# Designing a minibinder for restriction endonuclease subunit S

The target is restriction endonuclease subunit S from Clostridiaceae, possibly a single domain of it.

Target sequence: MFGNIITNSYKWDTVKLKDICMLKSGGTPSRSKPEYFKGVIPWITTVALGKNLIDGNDAVEYITQDAVDNSATKLIPEGSLLFGMRVGVGKISVNSVPMCTNQDIMAITEIDTSKYNLIFLKKIIESYSEYFNNQKRGATIQGIKSETLKEIKIPIIETQLQTQFVEVVEQVDKLKFEMENSLE

Starting binder: MREFEKRIVEVKANELQKMKKSINEKVLELFMFLLKRDLKEWFKENGYDDVTDEDVDEIMEEVRKRFNE

Predicted starting complex, target first:
Amino acid sequence: MFGNIITNSYKWDTVKLKDICMLKSGGTPSRSKPEYFKGVIPWITTVALGKNLIDGNDAVEYITQDAVDNSATKLIPEGSLLFGMRVGVGKISVNSVPMCTNQDIMAITEIDTSKYNLIFLKKIIESYSEYFNNQKRGATIQGIKSETLKEIKIPIIETQLQTQFVEVVEQVDKLKFEMENSLE
Amino acid sequence: MREFEKRIVEVKANELQKMKKSINEKVLELFMFLLKRDLKEWFKENGYDDVTDEDVDEIMEEVRKRFNE
């Protein structure tokens, strides 16, 4: 996408998402063991995703360490991007505390935050929503493959410019209410 | 352009003008890319099903034109 983008005056330098992070899929502990869901570790589904930051209060279920040890779910360190692969494809949040996820969420972890602003990455990945939706139409309605996410291109710009970009985008978001009122 | 399209241009251009002296050219181009996609999504979410890709392109050109004034 950004390799073929947009302004006639700019050919963006890019990096693939897979080259700046690690991708980890989630899972669901066995429901046949209700004690697995009587713990303190936040476990989320795509319902929690979309706003910039999420924490333990965004989870409706909390699992035990035994649940983590005996299932495919993984404890994802804080400062990761959590991305919806099936239901709610393209919804993204940053986790501000360690948490686990179900199988519909791909965790984008091990991001060097000295090089990448997490909200910048969130906004860039969100901009691929039409591309992700087109990939779904080429297959059954099962969501996107991890390879599709791995191969997207992230524009390379300096971190202070990433910060300025986030500020510009957030200024526009603040005015969404005003725009809706003026279009009555 | 229809009146609601003109209003969108006015709002977006005014916000960009407030930041004009500080916006880096790379940041502006990336923002304009995202603004276009955000507008397409907003029109769908708010029931403006008759807004075409060409209508959005016209909005974006006018926002850019006013920013450069």

All structures and binding effects here are computed predictions, not experimental measurements.

## The central helices and their connecting loop

Problem: The template, or best design so far, is initially the starting binder. How does it fare with phenylalanine in place of Met19 in its first helix and proline in place of Leu30 in its second?

Solution: The predicted loss is large, and the binder cannot be placed reliably. Met19 lies against target Val168 and Gln171, while Leu30 fills a hydrophobic patch including target Trp12, Phe120, Ile124, Pro155 and Phe165. Proline may disrupt the helix there, though either mutation could be responsible.

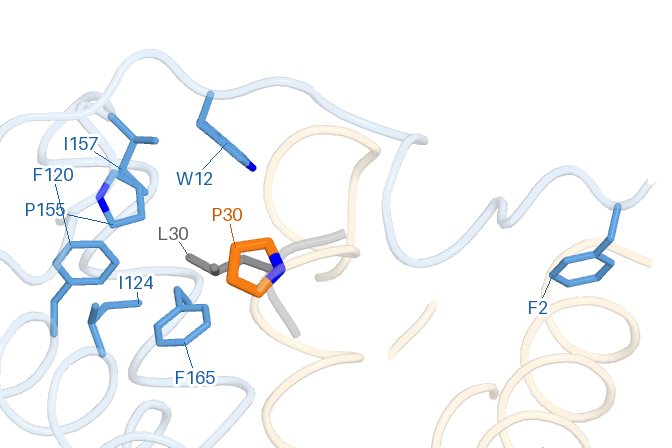
Proline in place of Leu30 near target Trp12, Phe120 and Phe165, with the old side chain gray, the new one orange and target residues blue. Each close-up shows one of several predicted models, with close polar atoms joined by dashes; the text counts only contacts that most of the models share.

Problem: What about asparagine in place of the binder's Leu30, alone?

Solution: This too brings a large predicted loss, with no dependable binding mode. Asparagine is close to leucine in size, but its polar amide is probably costly to bury among hydrophobic target residues.

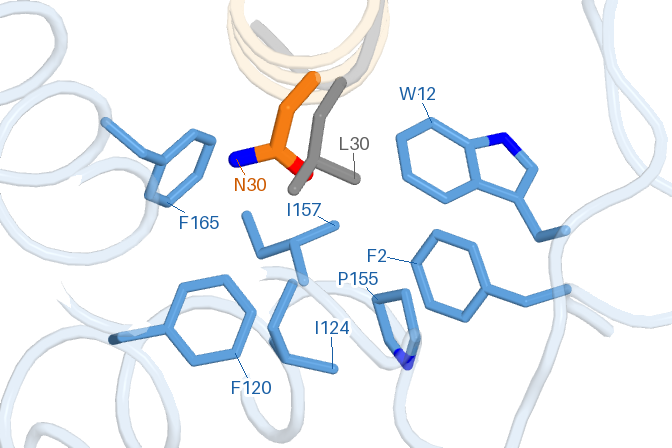
Asparagine in place of Leu30, overlaid on the template's pose near target Trp12, Phe120 and Phe165.

Problem: How does the binder respond to alanine in place of Met19 and valine in place of Lys26, early in its second helix?

Solution: A loss is predicted. Ala19 keeps target Gln171 but no longer reaches Val168, and Val26 keeps target Trp12 but not Tyr10. Binder Glu15 also loses its hydrogen bond to target Gln171. The shorter side chains plausibly cover too little surface, and the template stays.

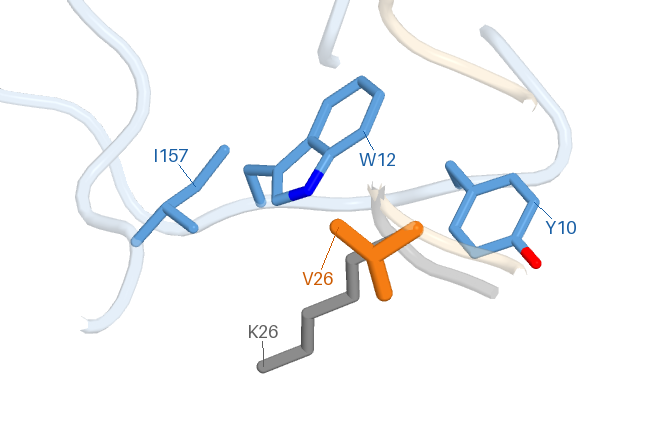
Valine in place of Lys26 beside target Tyr10, Trp12 and Ile157.

Problem: What follows from valine in place of the binder's loop residue Asn24, with isoleucine in place of Val27 in the second helix?

Solution: The design suffers a large predicted loss and has no trustworthy pose. In the template, both residues touch target Leu161, the Asn24 backbone hydrogen-bonds to target Gln164, and Val27 also meets Gln164 and Phe165. Valine may distort the turn, or isoleucine may crowd a snug site.

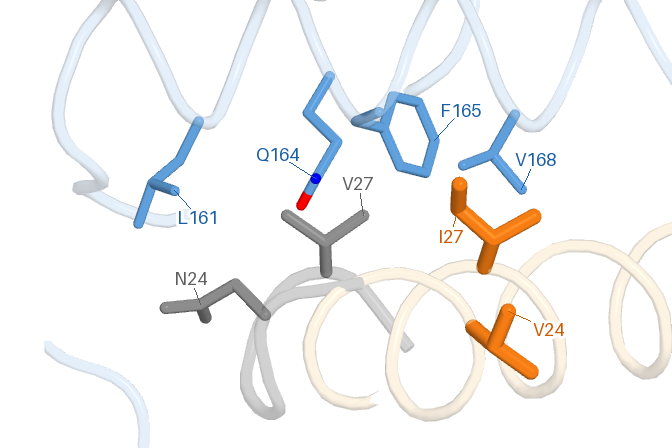
Valine in place of Asn24 and isoleucine in place of Val27, overlaid on the template's pose near target Leu161, Gln164 and Phe165.

Problem: What does threonine in place of Ile23 do in the same loop?

Solution: It gives a predicted loss. Ile23 only grazes target Gln164 and Val168, whereas Thr23 settles against Gln164. Farther away, binder Phe4, Lys12 and Glu15 lose contacts, so the loop may help position the first helix.

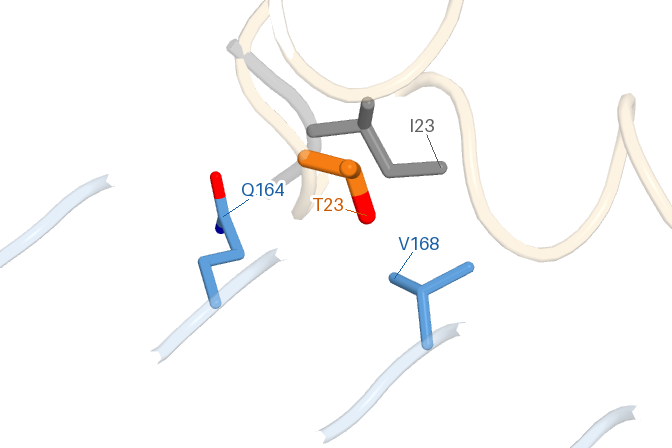
Threonine in place of Ile23 near target Gln164 and Val168.

## Along the second helix

Problem: What is the effect of tyrosine in place of Phe31, midway along the binder's second helix?

Solution: The predicted gain is large. The ring keeps its contacts with target Val168, Val169 and Val172, and the added hydroxyl hydrogen-bonds to target Asp173. Binder Lys12 and Leu16 also form new contacts with Val172. Tyrosine seems to suit a hydrophobic surface with an acidic edge, and this design becomes the template.

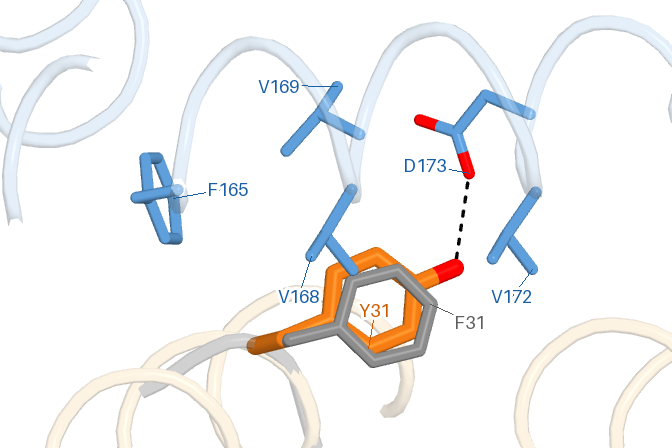
Tyrosine in place of Phe31 among target Val168, Val169, Val172 and Asp173.

Problem: How do proline in place of Glu25, at the start of that helix, and valine in place of Leu34 fare together?

Solution: Together they yield a predicted gain, and both are carried forward. Position 25 has no lasting target contact before or after, and Val34 touches target Ser127 and Phe165 as leucine does. Binder Val11 newly meets target Met179, and binder Glu41 meets target Ser129. Proline often suits a helix's first turn, but neither mutation can be credited alone.

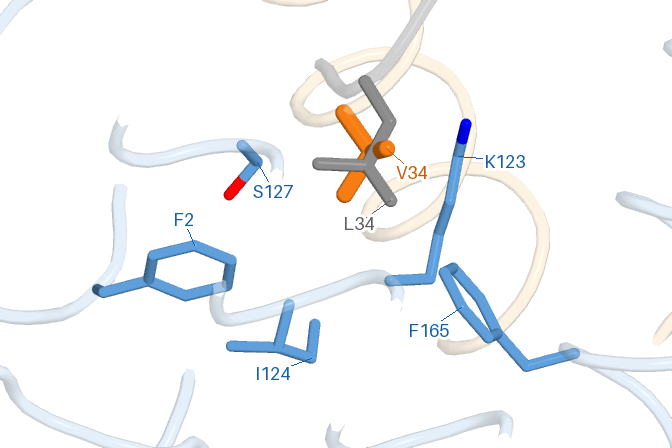
Valine in place of Leu34 near target Ser127 and Phe165.

## The first helix and its neighbours

Problem: What happens with glutamine in place of Glu15 in the binder's first helix?

Solution: A large loss is predicted. Glu15 hydrogen-bonds to target Gln171 and rests against Val172 and Leu175, of which Gln15 retains only Leu175. Binder Lys12 and Leu16 lose contacts with Val172 too. The carboxylate, a stronger hydrogen-bond acceptor than an amide, probably anchors this stretch.

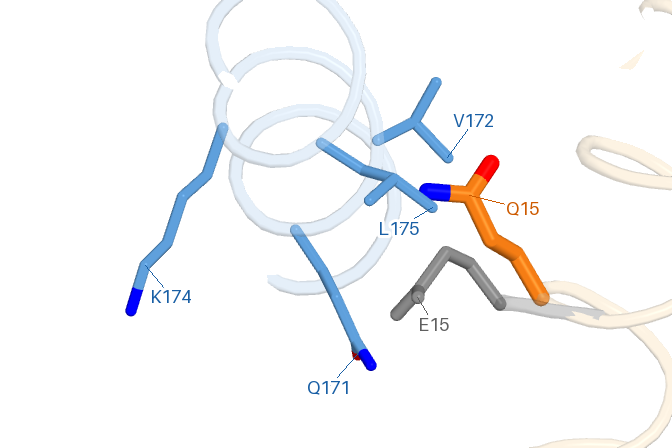
Glutamine in place of Glu15 beside target Gln171, Val172 and Leu175.

Problem: How does the template respond to methionine in place of Leu16 in its first helix and valine in place of Leu30?

Solution: The result is a large predicted loss. Met16 gives up leucine's contact with target Val172. Val30 still touches target Trp12 and Phe165, but not Phe120, Ile124 or Pro155. Valine appears too short to fill the patch, although Met16 may share the blame.

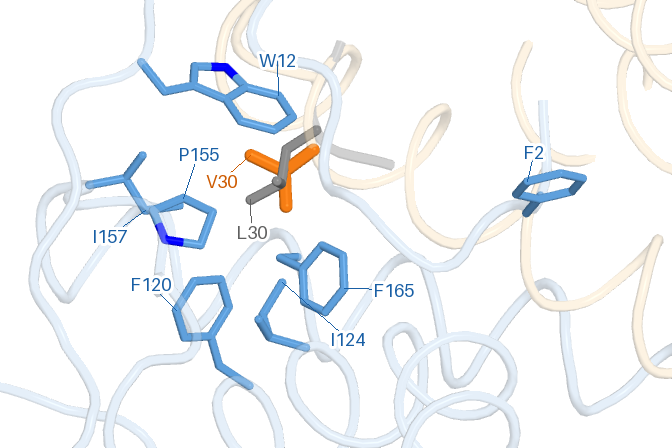
Valine in place of Leu30 among target Trp12, Phe120, Ile124, Pro155 and Phe165.

Problem: What comes of prolines in place of Leu16 and Lys18 in the first helix, with asparagine in place of Asp38 in the second?

Solution: The predicted loss is large, and no convincing complex emerges. In the template, Leu16 touches target Val172, Lys18 has no stable target contact, and Asp38 sits near the like-charged target Asp173. The prolines probably break the helix, which would hide any benefit from removing that repulsion.

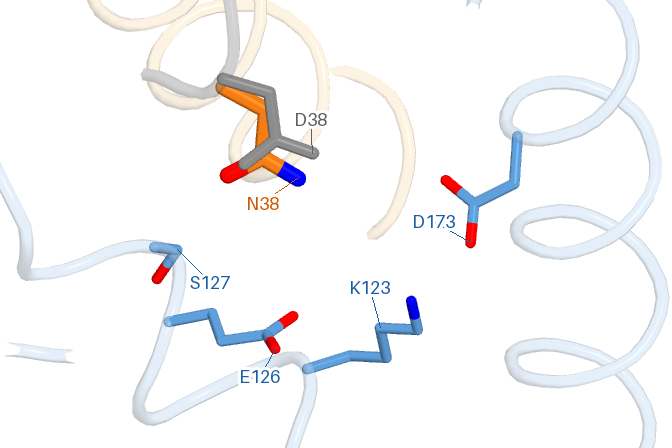
Asparagine in place of Asp38 near target Lys123, Glu126, Ser127 and Asp173.

## The rim of the interface

Problem: What if the binder has leucine in place of Met19, glutamate in place of Lys26 and, later in the second helix, alanine in place of Glu41?

Solution: The combination earns a predicted gain and becomes the template. Leu19 preserves the contacts with target Val168 and Gln171. Where Lys26 by this stage only brushes target Trp12, Glu26 hydrogen-bonds to it, forms a backbone hydrogen bond to target Tyr10 and touches Ile157. Ala41 gives up a hydrogen bond to target Ser129. Glu26 is a plausible source of the gain, but is not tested alone.

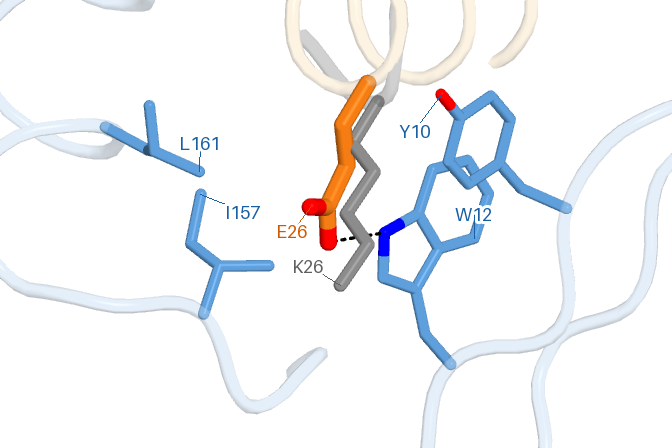
Glutamate in place of Lys26 beside target Tyr10, Trp12 and Ile157.

Problem: What does valine in place of Ile8 do, early in the binder's first helix?

Solution: Predicted binding is essentially unchanged, and the template stays. Both side chains touch target Met179, so isoleucine's extra carbon seems dispensable.

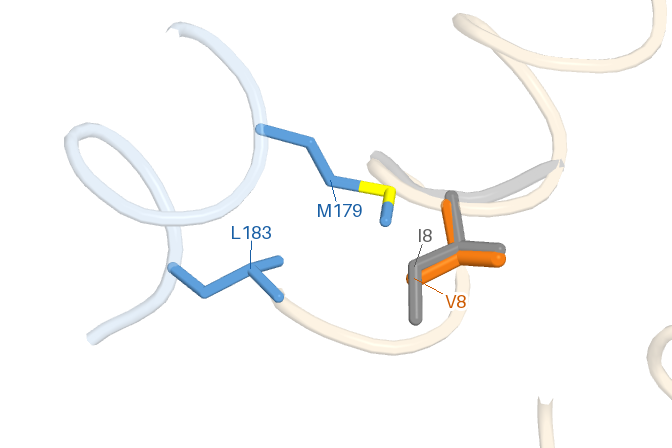
Valine in place of Ile8 near target Met179 and Leu183.

Problem: How does the second helix take lysine in place of Glu29, glutamate in place of Phe33 and aspartate in place of Glu45?

Solution: Neither gain nor loss is predicted, and none is kept. Lys29 retains target Trp12 but leaves Ser9 and Tyr10, Glu33 loses the ring's contacts with target Ile5 and Thr7, and position 45 stays marginal near target Asn133. Binder Leu30 regains target Ile124. The rim contacts may contribute little, or the effects may cancel.

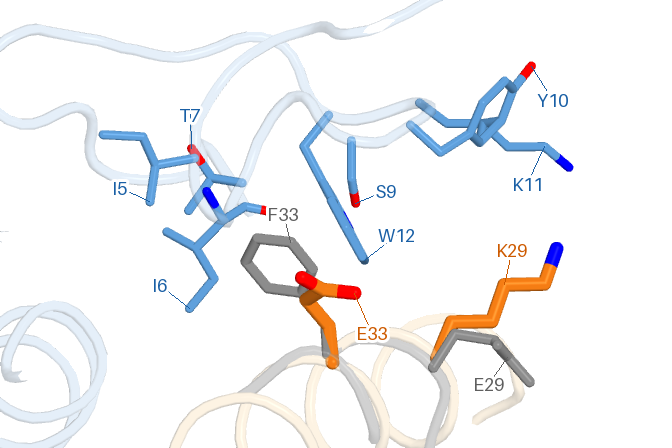
Lysine in place of Glu29 and glutamate in place of Phe33 near target Ile5, Thr7, Ser9, Tyr10 and Trp12.

Problem: What follows when the binder carries glutamate in place of Ile8, threonine in place of Leu16 and tyrosine in place of Phe33?

Solution: This design shows a large predicted loss. Tyr33 preserves the contacts with target Ile5 and Thr7, but Glu8 loses target Met179 and Thr16 loses target Val172. Binder Lys12 forfeits its salt bridge to target Asp173, and Glu15 its hydrogen bond to Gln171. Polar residues on the first helix's hydrophobic face are the likelier cause.

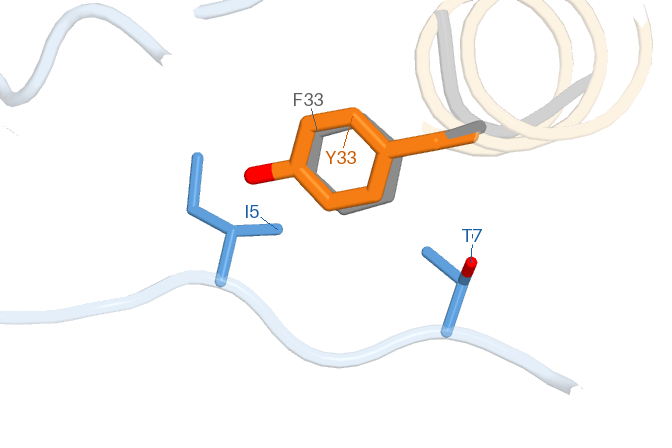
Tyrosine in place of Phe33 beside target Ile5 and Thr7.

Problem: What about serine in place of the binder's Ala41?

Solution: The prediction holds level, so alanine stays. Ala41 only skims target Ser129 and Glu130, while serine hydrogen-bonds to the Glu130 backbone. At the rim, such a bond may merely replace one to water.

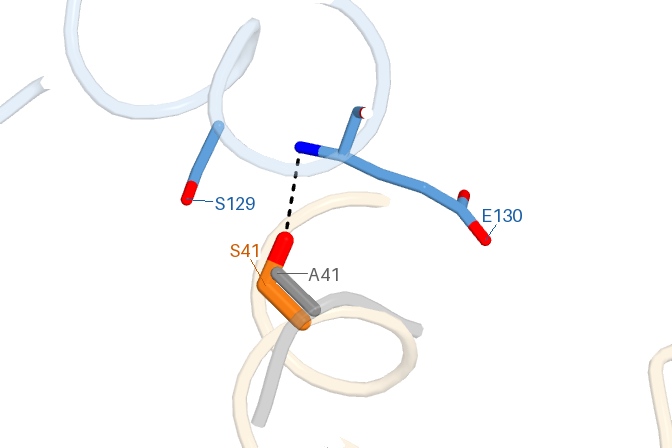
Serine in place of Ala41 near target Ser129 and Glu130.

## The surface around target Val172

Problem: How does the binder fare with histidine in place of Glu15 and arginine in place of Tyr31?

Solution: A large predicted loss follows, with no reliable placement. In the template, both positions touch target Val172, with Glu15 hydrogen-bonded to target Gln171 and Tyr31 to Asp173. Arginine could pair with Asp173, but would probably replace the ring's hydrophobic packing poorly. Histidine's share of the loss cannot be separated.

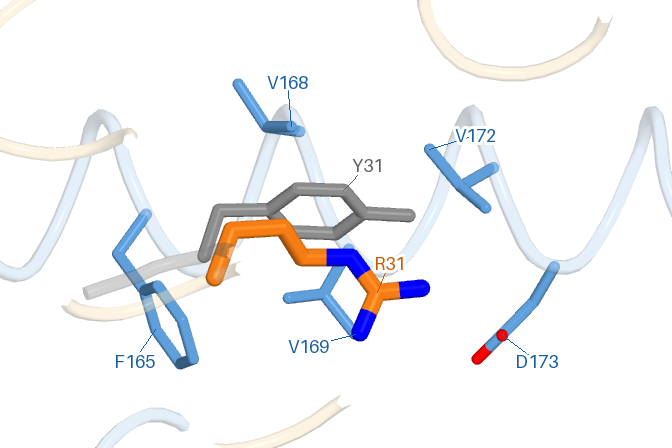
Arginine in place of Tyr31 among target Phe165, Val168, Val169, Val172 and Asp173.

## What the target wants

The best design carries Leu19, Pro25, Glu26, Tyr31, Val34 and Ala41. It has a confidently modelled interface and a large predicted gain over the start.

Final binder: MREFEKRIVEVKANELQKLKKSINPEVLELYMFVLKRDLKAWFKENGYDDVTDEDVDEIMEEVRKRFNE

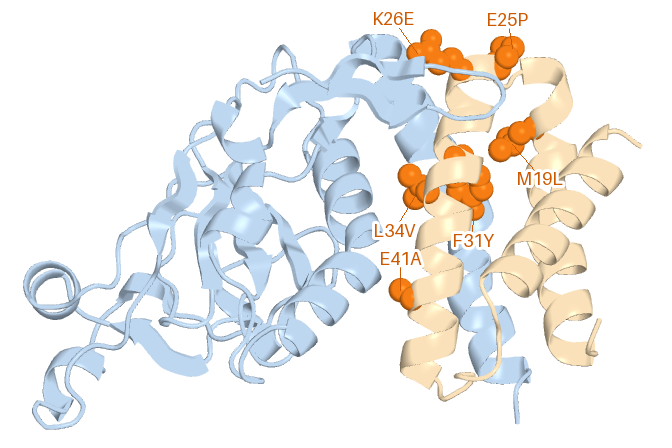
The final complex, with the target pale blue, the binder pale orange and side chains that differ from the start as orange spheres.

The predictions favor a hydrophobic core bordered by well-placed hydrogen bonds. On the binder's second helix, that means leucine at 30 against target Trp12, Phe120 and Phe165, and tyrosine at 31 spanning target Val168, Val169 and Val172 to reach Asp173. On the first helix, they favor glutamate at 15 for target Gln171. Less certainly, they favor aliphatic side chains at 8, 16 and 19, and glutamate at 26 beside target Trp12.

Binder positions 29, 33, 41 and 45 appear more forgiving, and proline is accommodated at 25. The predictions argue against polar or shorter residues at 30, removing the carboxylate at 15, prolines within either helix, and disturbing Ile23 or the Asn24 and Val27 pair.